Mutating a minibinder against an Rrf2 family transcriptional regulator

The target was an Rrf2 family transcriptional regulator from an Anaerolineae bacterium.

Target sequence: MTYSLAFSQAIIVTLYVADKVEQGMFDFIPTTQLSDDLNMSPSSTSSILRRLNRAGLIETREGVKGGVRLAVPSADVTVLDIFDAIEQNKSLFQQNVKLRVTGQKPDRATKALVDVFSDAEAAMKARLQATTIEDLRAILNA

Starting minibinder sequence: QLPEENNLRFAQMQRPFTPEEQAEGERLVGIVAEKRAVRKRAFDRRAPSEPERYDEFIAAFRELKRYLKSLA

The predicted pose of the binder on its target:
């Protein structure tokens, strides 16, 4: 498993930001309020927000009424979008298996392993694609 | 992280792109980046054009997402 706590935290951050702005409590949520309410360190919060911003999922505003909010509608943000923003192309499995021996059996074994891992990763990503932040918000507000 | 690499690796791609897929993906990424920047400037200046720039950005974002999903 190469996926991090930061991925789970980023989902929660994105969901919290979406929910509070949609409720009309903030135009932009101050970063300190976000870290305090989610019990996250300022450095972890900043790191996650930077990655979400680079991915185009959140936007920031400076100044007294500044903070963060989603840059796109919550219905357009999938859990997979957040995965990509945080994990930055990390593979679930290391797939570069190279054998010193050559021949049909070693080559087929290497190919079969790569195929199994690729299929598993694709299935995981398909599931993450199926859930939006709006889906999660609907559960919270049910 | 590099905008082009990040956008071309939006979630659904674990195989090498074909040359055609690479070119179209890069085109769509460039449009999204441009529309986002234009919209951000309008937003920071509180320009009257900001809502139109936002709609253009969202449309570009959705088009990229549809294209990437179509490659799955």
């Amino acid at each position: 498993m190469t996926y991090s706590l930061a991925f789970s935290q980023a989902i929660i951050v994105t969901l919290y930001v979406a929910d509070k702005v949609e409720q009309g409590m903030f135009d932009f949520i101050p970063t300190t309020q976000l870290s305090d309410d989610l019990n996250m360190s300022p450095s972890s919060t900043s790191s996650i927000l930077r990655r979400l911003n680079r991915a185009g999922l959140i936007e920031t505003r400076e100044g007294v009424k500044g903070g963060v909010r989603l840059a796109v509608p919550s219905a357009d943000v999938t859990v997979l979008d957040i995965f990509d923003a945080i994990e930055q192309n990390k593979s679930l499995f290391q797939q570069n298996v190279k054998l010193r021996v050559t021949g049909q059996k070693p080559d087929r074994a290497t190919k079969a392993l790569v195929d199994v891992f690729s299929d598993a990763e694709a299935a995981m990503k398909a599931r993450l694609q199926a859930t939006t932040i709006e889906d999660l918000r609907a559960i919270l507000n049910a | 992280q590099l905008p082009e690499e990040n956008n071309l690796r939006f979630a659904q791609m674990q195989r090498p792109f074909t040359p055609e897929e690479q070119a179209e993906g890069e085109r769509l990424v460039g449009i999204v980046a441009e529309k986002r920047a234009v919209r951000k400037r309008a937003f920071d200046r509180r320009a009257p054009s900001e809502p139109e720039r936002y709609d253009e950005f969202i449309a570009a974002f959705r088009e990229l997402k549809r294209y990437l999903k179509s490659l799955a």

All structures were predicted, and each mutation's effect was judged from a computed score rather than measured.

We began with p.Gln14Arg and p.Arg39Lys in the binder, a pair predicted to be neutral. In helix 1, Gln14 had grazed target Glu121 and Lys125, while arginine found no lasting partner. In helix 2, Lys39 kept the salt bridge to target Glu59 and no longer sat close to the positive target Arg69. The pose shifted without benefit, and the starting design remained the running best.

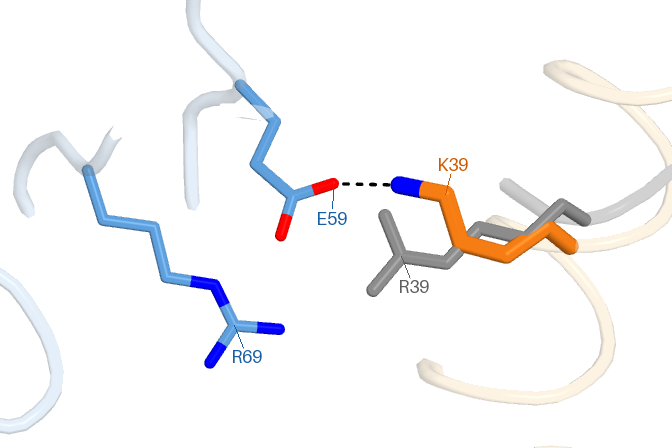
Binder mutation p.Arg39Lys, with the old side chain in gray, the new one in orange, and target Glu59 and Arg69 in blue. Dashes in these pictures mark polar contacts in a single prediction; the text counts only contacts that most of the models share.

Round two, p.Phe10Leu with p.Lys65Ile, scored far below the running best. Binder Phe10 had only brushed target Asp84, but Lys65, in helix 3, had formed a salt bridge with target Asp81 and a hydrogen bond to the backbone of target Asp76. The variant could not be placed reliably. An isoleucine side chain can make neither bond, which made it the likelier culprit.

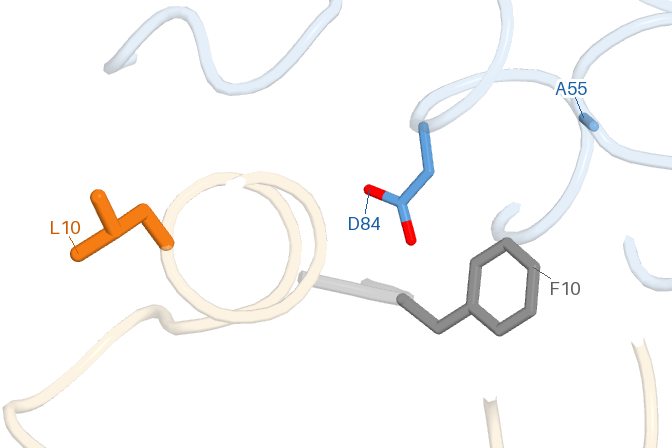
Binder mutation p.Phe10Leu, overlaid on the earlier pose, with target Ala55 and Asp84.

Next came p.Arg39Leu and p.Tyr54Phe, together predicted to impair binding severely. Leucine removed the charge that had paired with target Glu59, and phenylalanine removed the hydroxyl from a helix 3 residue that skimmed target Ala71, Val72 and Pro73. No dependable pose emerged. The lost salt bridge was a plausible cause, though the two mutations were not separated.

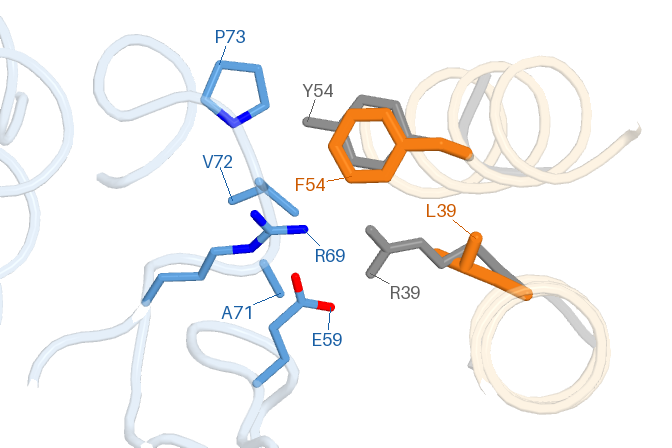
Binder mutations p.Tyr54Phe and p.Arg39Leu, overlaid on the earlier pose, with target Glu59, Arg69, Ala71, Val72 and Pro73.

In round four, p.Arg36Gln alone was inferior by the score. From helix 2, Arg36 had hydrogen-bonded to the side chain of target Asn53 and the backbones of target Asn53 and Ile58. With glutamine, the binder's placement became uncertain. Perhaps the shorter, uncharged side chain could not sustain that network in the starting pose.

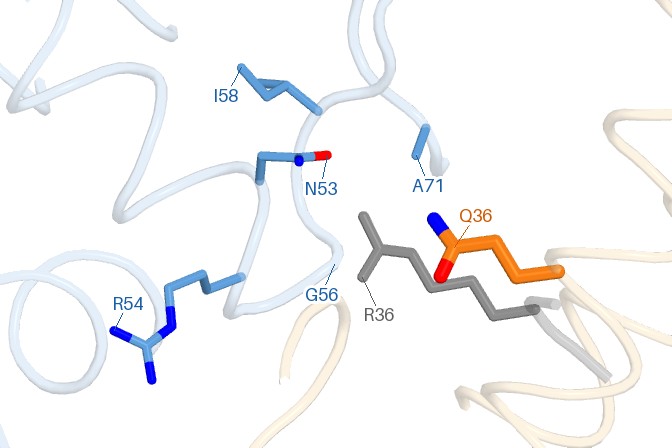
Binder mutation p.Arg36Gln, with target Asn53, Arg54, Gly56, Ile58 and Ala71.

Round five combined p.Phe10Ala with p.Lys40Gln and was computed to be favorable. The binder shifted, and Ala10 rested against target Gln129, whereas Phe10 had grazed target Asp84. More of helix 1 engaged: Pro3 met target Leu57, Asn6 met target Asp84, and Asn7 hydrogen-bonded to target Gln129. In helix 2, Gln40 lost the lysine's bond to the backbone of target Thr60, and Arg36 lost its original hydrogen bonds. Removing a bulky ring, releasing a tether, or both may have let helix 1 settle. Both mutations entered the running best.

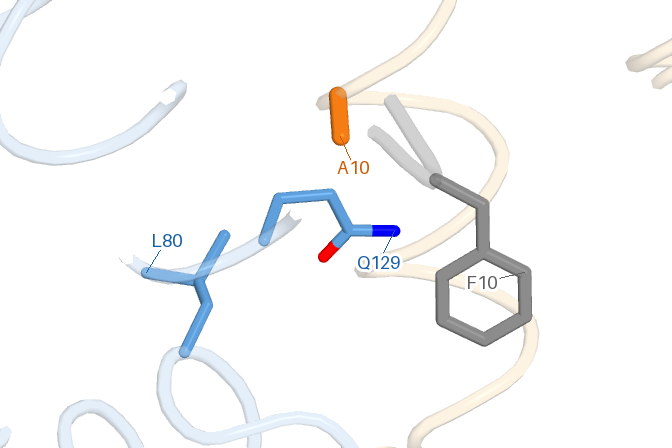
Binder mutation p.Phe10Ala, with the old binder overlaid on the new pose, beside target Leu80 and Gln129.

On that background, p.Pro3Ile was predicted to improve binding greatly. Like the proline, Ile3 lay against target Leu57, but it also reached target Asp81 and made a main-chain hydrogen bond with the backbone of target Ala55. Binder Asn7 switched its hydrogen bond from target Gln129 to Asp81. Proline has no backbone amide hydrogen to donate, so isoleucine probably supplied both a donor and a better hydrophobic fit. This variant became the running best.

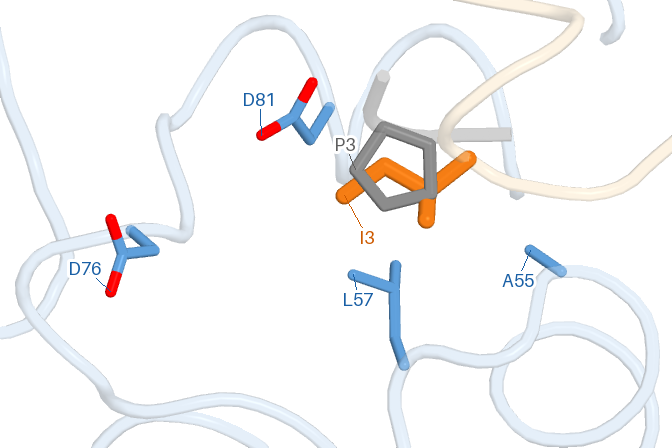
Binder mutation p.Pro3Ile, with target Ala55, Leu57, Asp76 and Asp81.

Round seven, p.Arg39Asn with p.Arg46Ala, scored below the running best. Binder Arg39 had paired with target Glu59, and Arg46, in a loop, had leaned on target Arg61. Neither replacement held a contact. Although each arginine had been near a positive target residue, relieving that repulsion apparently did not repay the losses, even with a new salt bridge from binder Glu50 to target Arg69.

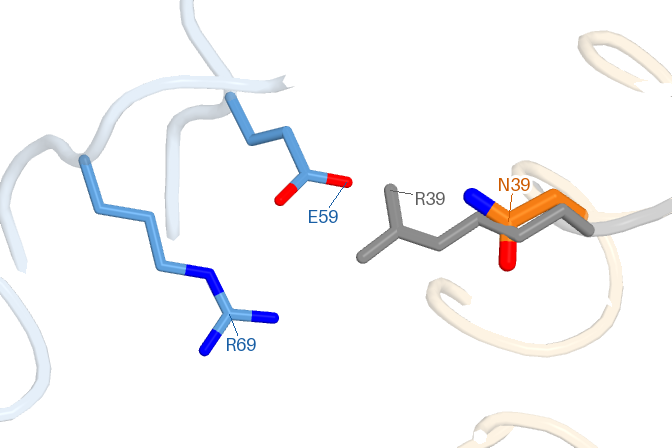
Binder mutation p.Arg39Asn, with target Glu59 and Arg69.

The pair p.Leu2Met and p.Lys65Glu, in round eight, was predicted to be strongly deleterious. Binder Leu2, just before helix 1, had lightly touched target Arg54, Ala55 and Gly56. Binder Lys65 by then held target Asp76 through both a salt bridge and a bond to its backbone. The variant had no trustworthy pose, plausibly because glutamate would set one negative charge against another.

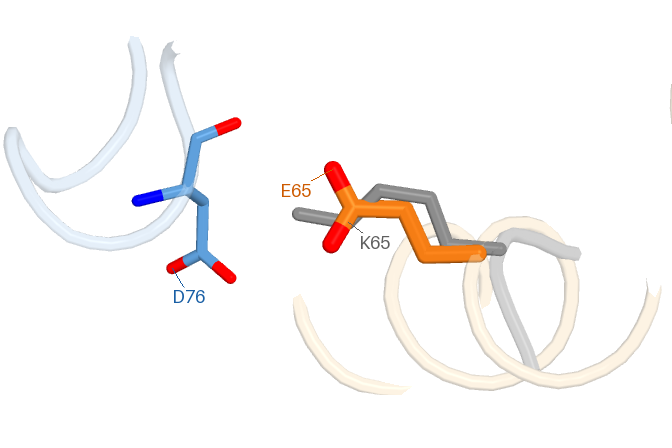
Binder mutation p.Lys65Glu, overlaid on the earlier pose, with target Asp76.

Round nine brought p.Arg36His and p.Arg46Ala, and was far inferior by the score. Binder Arg36 had been hydrogen-bonding to the backbone of target Gly56, and binder Arg46 had rested on target Arg61. With both long, positive side chains gone, the model could not settle on an arrangement, and the blame could not be divided.

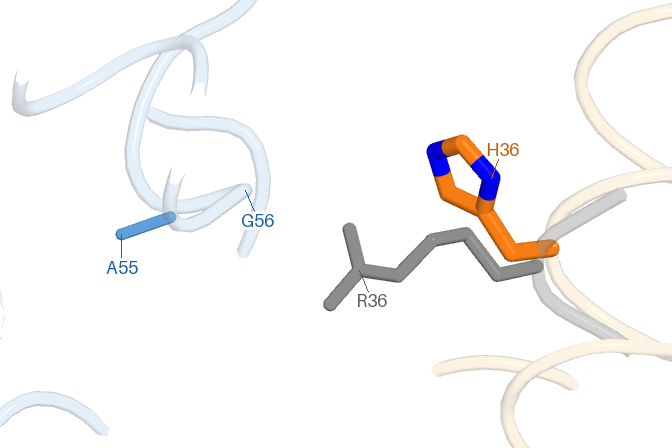
Binder mutation p.Arg36His, overlaid on the earlier pose, with target Ala55 and Gly56.

In round ten, p.Arg36Gln with p.Tyr54His was computed to be highly unfavorable. Gln36 moved its hydrogen bond from the backbone of target Gly56 to that of target Asn53, and His54 bonded to the backbone of target Ala71, which tyrosine had only skimmed. But the pose shifted, and target Asp76 lost its packing with binder Arg62 and its salt bridge with binder Lys65. The new bonds may have come at the expense of helix 3's seating.

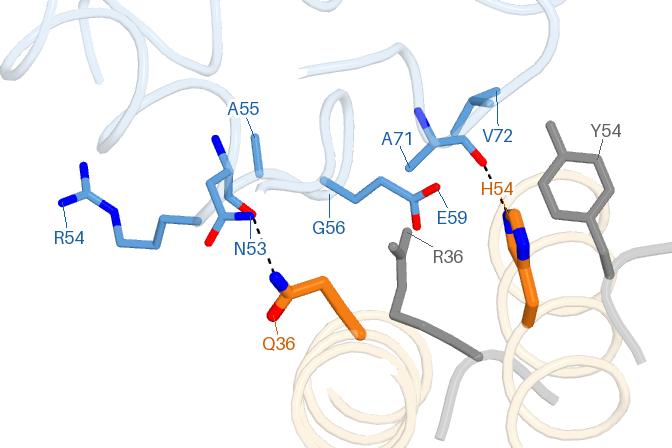
Binder mutations p.Tyr54His and p.Arg36Gln, with target residues including Asn53, Gly56, Ala71 and Val72.

Then p.Asn6Asp and p.Lys65Asp together scored far below the running best. Binder Asn6 had lain against target Asp84, and binder Lys65 had paired with target Asp76, so each mutation put an acid where it would face another. No reliable pose was found. Repulsion at either site, along with the lost lysine, was a reasonable explanation.

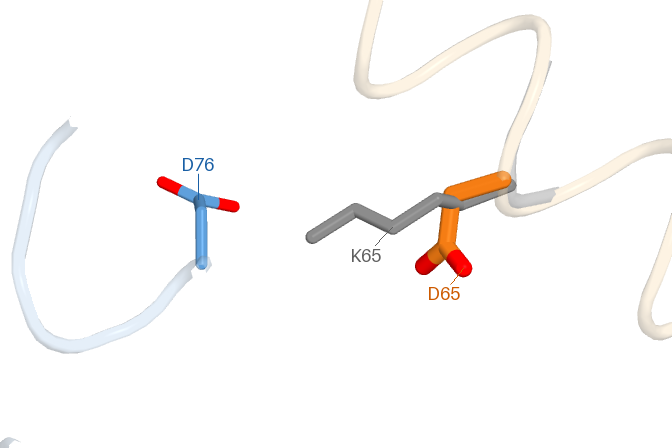
Binder mutation p.Lys65Asp, overlaid on the earlier pose, with target Asp76.

Round twelve paired p.Ile3Ser with p.Arg39Lys and was predicted to impair binding sharply. Ser3 still hydrogen-bonded to the backbone of target Ala55 but gave up the packing against target Leu57 and Asp81. Binder Asn7 lost its bond to that aspartate, and binder Lys65 moved its salt bridge there from target Asp76. Lys39 kept the bridge to target Glu59, as in the neutral first round, so suspicion fell mainly on the small, polar serine.

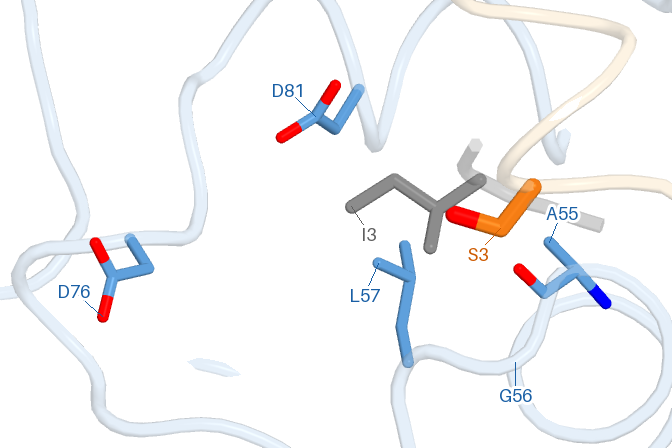
Binder mutation p.Ile3Ser, with target Ala55, Gly56, Leu57, Asp76 and Asp81.

With p.Leu2Gly and p.Ile3Tyr, round thirteen was far inferior by the score. Tyr3 kept the backbone bond to target Ala55, extended its packing to target Gly56 and Val72, and added hydrogen bonds to target Asp76 and Asp81. Gly2, like leucine, hardly touched the target. Elsewhere, binder Asn6 left target Asp84, and binder Lys65 lost its salt bridge. The large ring may have displaced its neighbors, or glycine may have loosened the start of the helix.

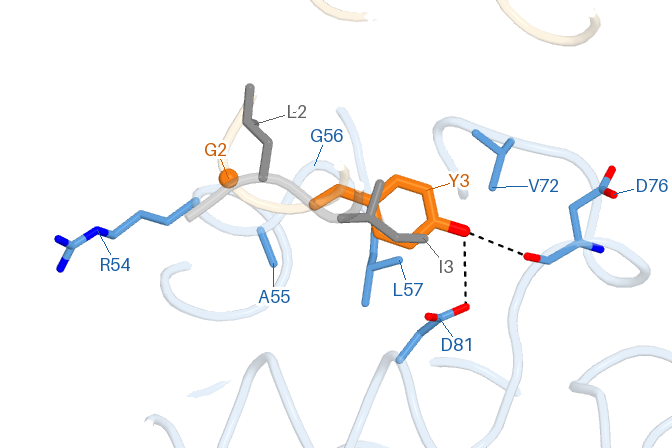
Binder mutations p.Ile3Tyr and p.Leu2Gly, with target residues including Ala55, Gly56, Leu57, Val72, Asp76 and Asp81.

In round fourteen, p.Leu2Asn with p.Phe43Ile was computed to be unfavorable. Asn2 sat more closely against target Ala55 than leucine had. In helix 2, Ile43 touched the same target residues as the phenylalanine, Phe28, Glu59 and Arg61, but its backbone no longer hydrogen-bonded to that arginine. Binder Gln40 and Arg46 gained bonds to the target backbone, while binder Arg62 lost its packing with target Asp76. A flat ring may have suited position 43 better, though that mutation was never isolated.

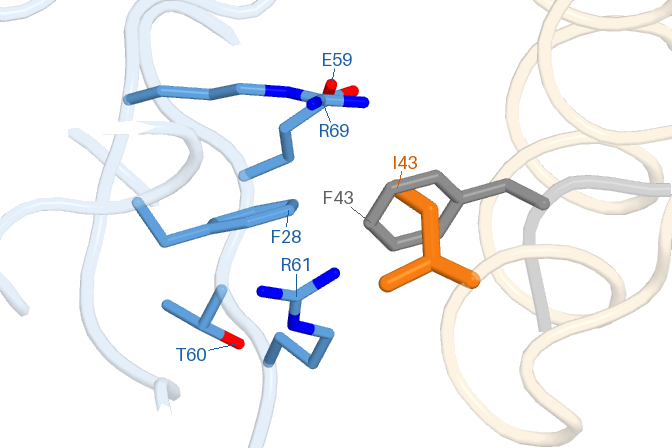
Binder mutation p.Phe43Ile, with target Phe28, Glu59, Thr60, Arg61 and Arg69.

Round fifteen introduced p.Glu4Trp and p.Met13Glu, a pair predicted to be beneficial. Neither of these helix 1 positions had held a stable contact, and Trp4 still held none, but Glu13 formed a salt bridge with target Lys125. That charge pair was the most visible explanation, although an indirect effect of tryptophan remained possible. Binder Arg36 lost its bond to target Gly56. Both mutations were carried into the running best.

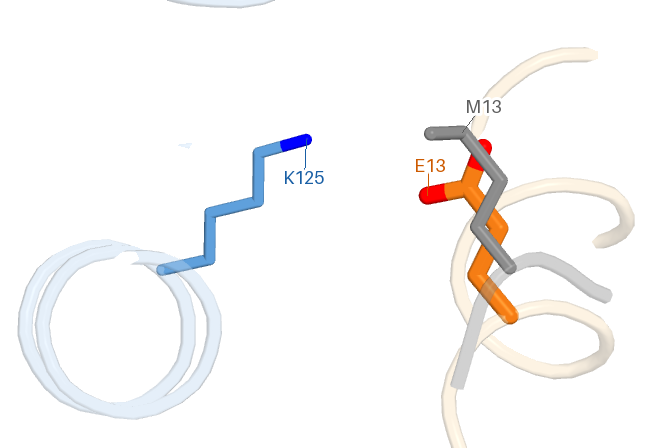
Binder mutation p.Met13Glu, with target Lys125.

In round sixteen, p.Leu2Tyr scored about level with the running best. Binder Leu2 had by then settled against target Ala55, and tyrosine kept that contact while also reaching target Gly56. The extra surface seemed to add little, and leucine stayed.

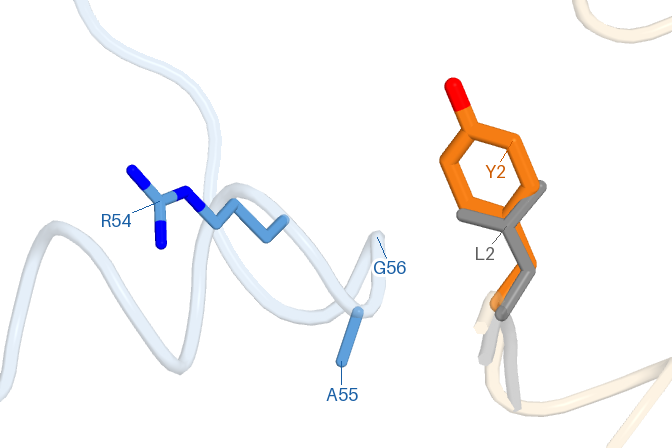
Binder mutation p.Leu2Tyr, with target Arg54, Ala55 and Gly56.

The overall best was therefore the design from round fifteen, carrying p.Pro3Ile, p.Glu4Trp, p.Phe10Ala, p.Met13Glu and p.Lys40Gln. It scored far above the start, and its interface was predicted with confidence.

Final sequence: QLIWENNLRAAQEQRPFTPEEQAEGERLVGIVAEKRAVRQRAFDRRAPSEPERYDEFIAAFRELKRYLKSLA

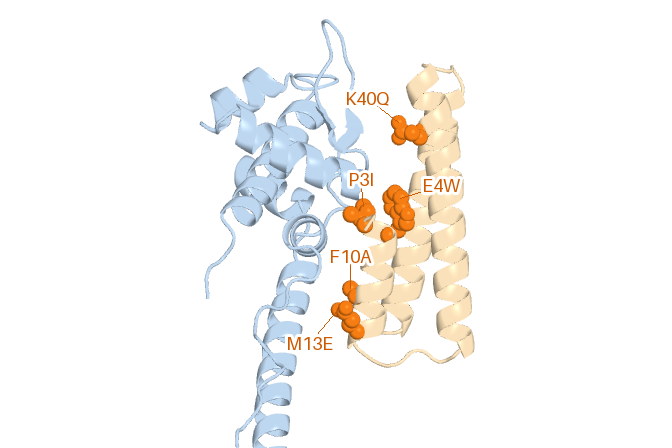
The whole final complex, with the target in pale blue, the binder in pale orange, and side chains that differ from the start as orange spheres.

So what did this target want from a binder? In helix 1, the predictions most clearly favored isoleucine at position 3, a medium-sized hydrophobic residue that covered target Leu57 while its backbone bonded to target Ala55. They also favored a small residue at 10 and an acid at 13 facing target Lys125, though these arrived together with Gln40 and Trp4, respectively. Neutral asparagines at 6 and 7 met target Asp84 and Asp81, and binder Arg9, never varied, bonded to target Asn89.

Along the other helices, the predictions favored a positive residue at 39 for target Glu59, phenylalanine at 43 against target Phe28 and Arg61, and lysine at 65 for target Asp76. Binder Phe57, Ile58, Phe61 and Arg62 covered the patch formed by target Val72, Pro73 and Asp76, but went untested. Every variant replacing binder Arg36, Arg46 or Tyr54 scored lower, although only Arg36 was changed alone, and the final contacts did not explain its value.

The things to avoid, judging mostly from paired mutations, were proline, serine or tyrosine at binder position 3, an uncharged residue at 39, loss of the lysine at 65, and acids facing the target's aspartates. Added contacts were not enough to earn a better prediction when the existing hold on target Asp76 loosened.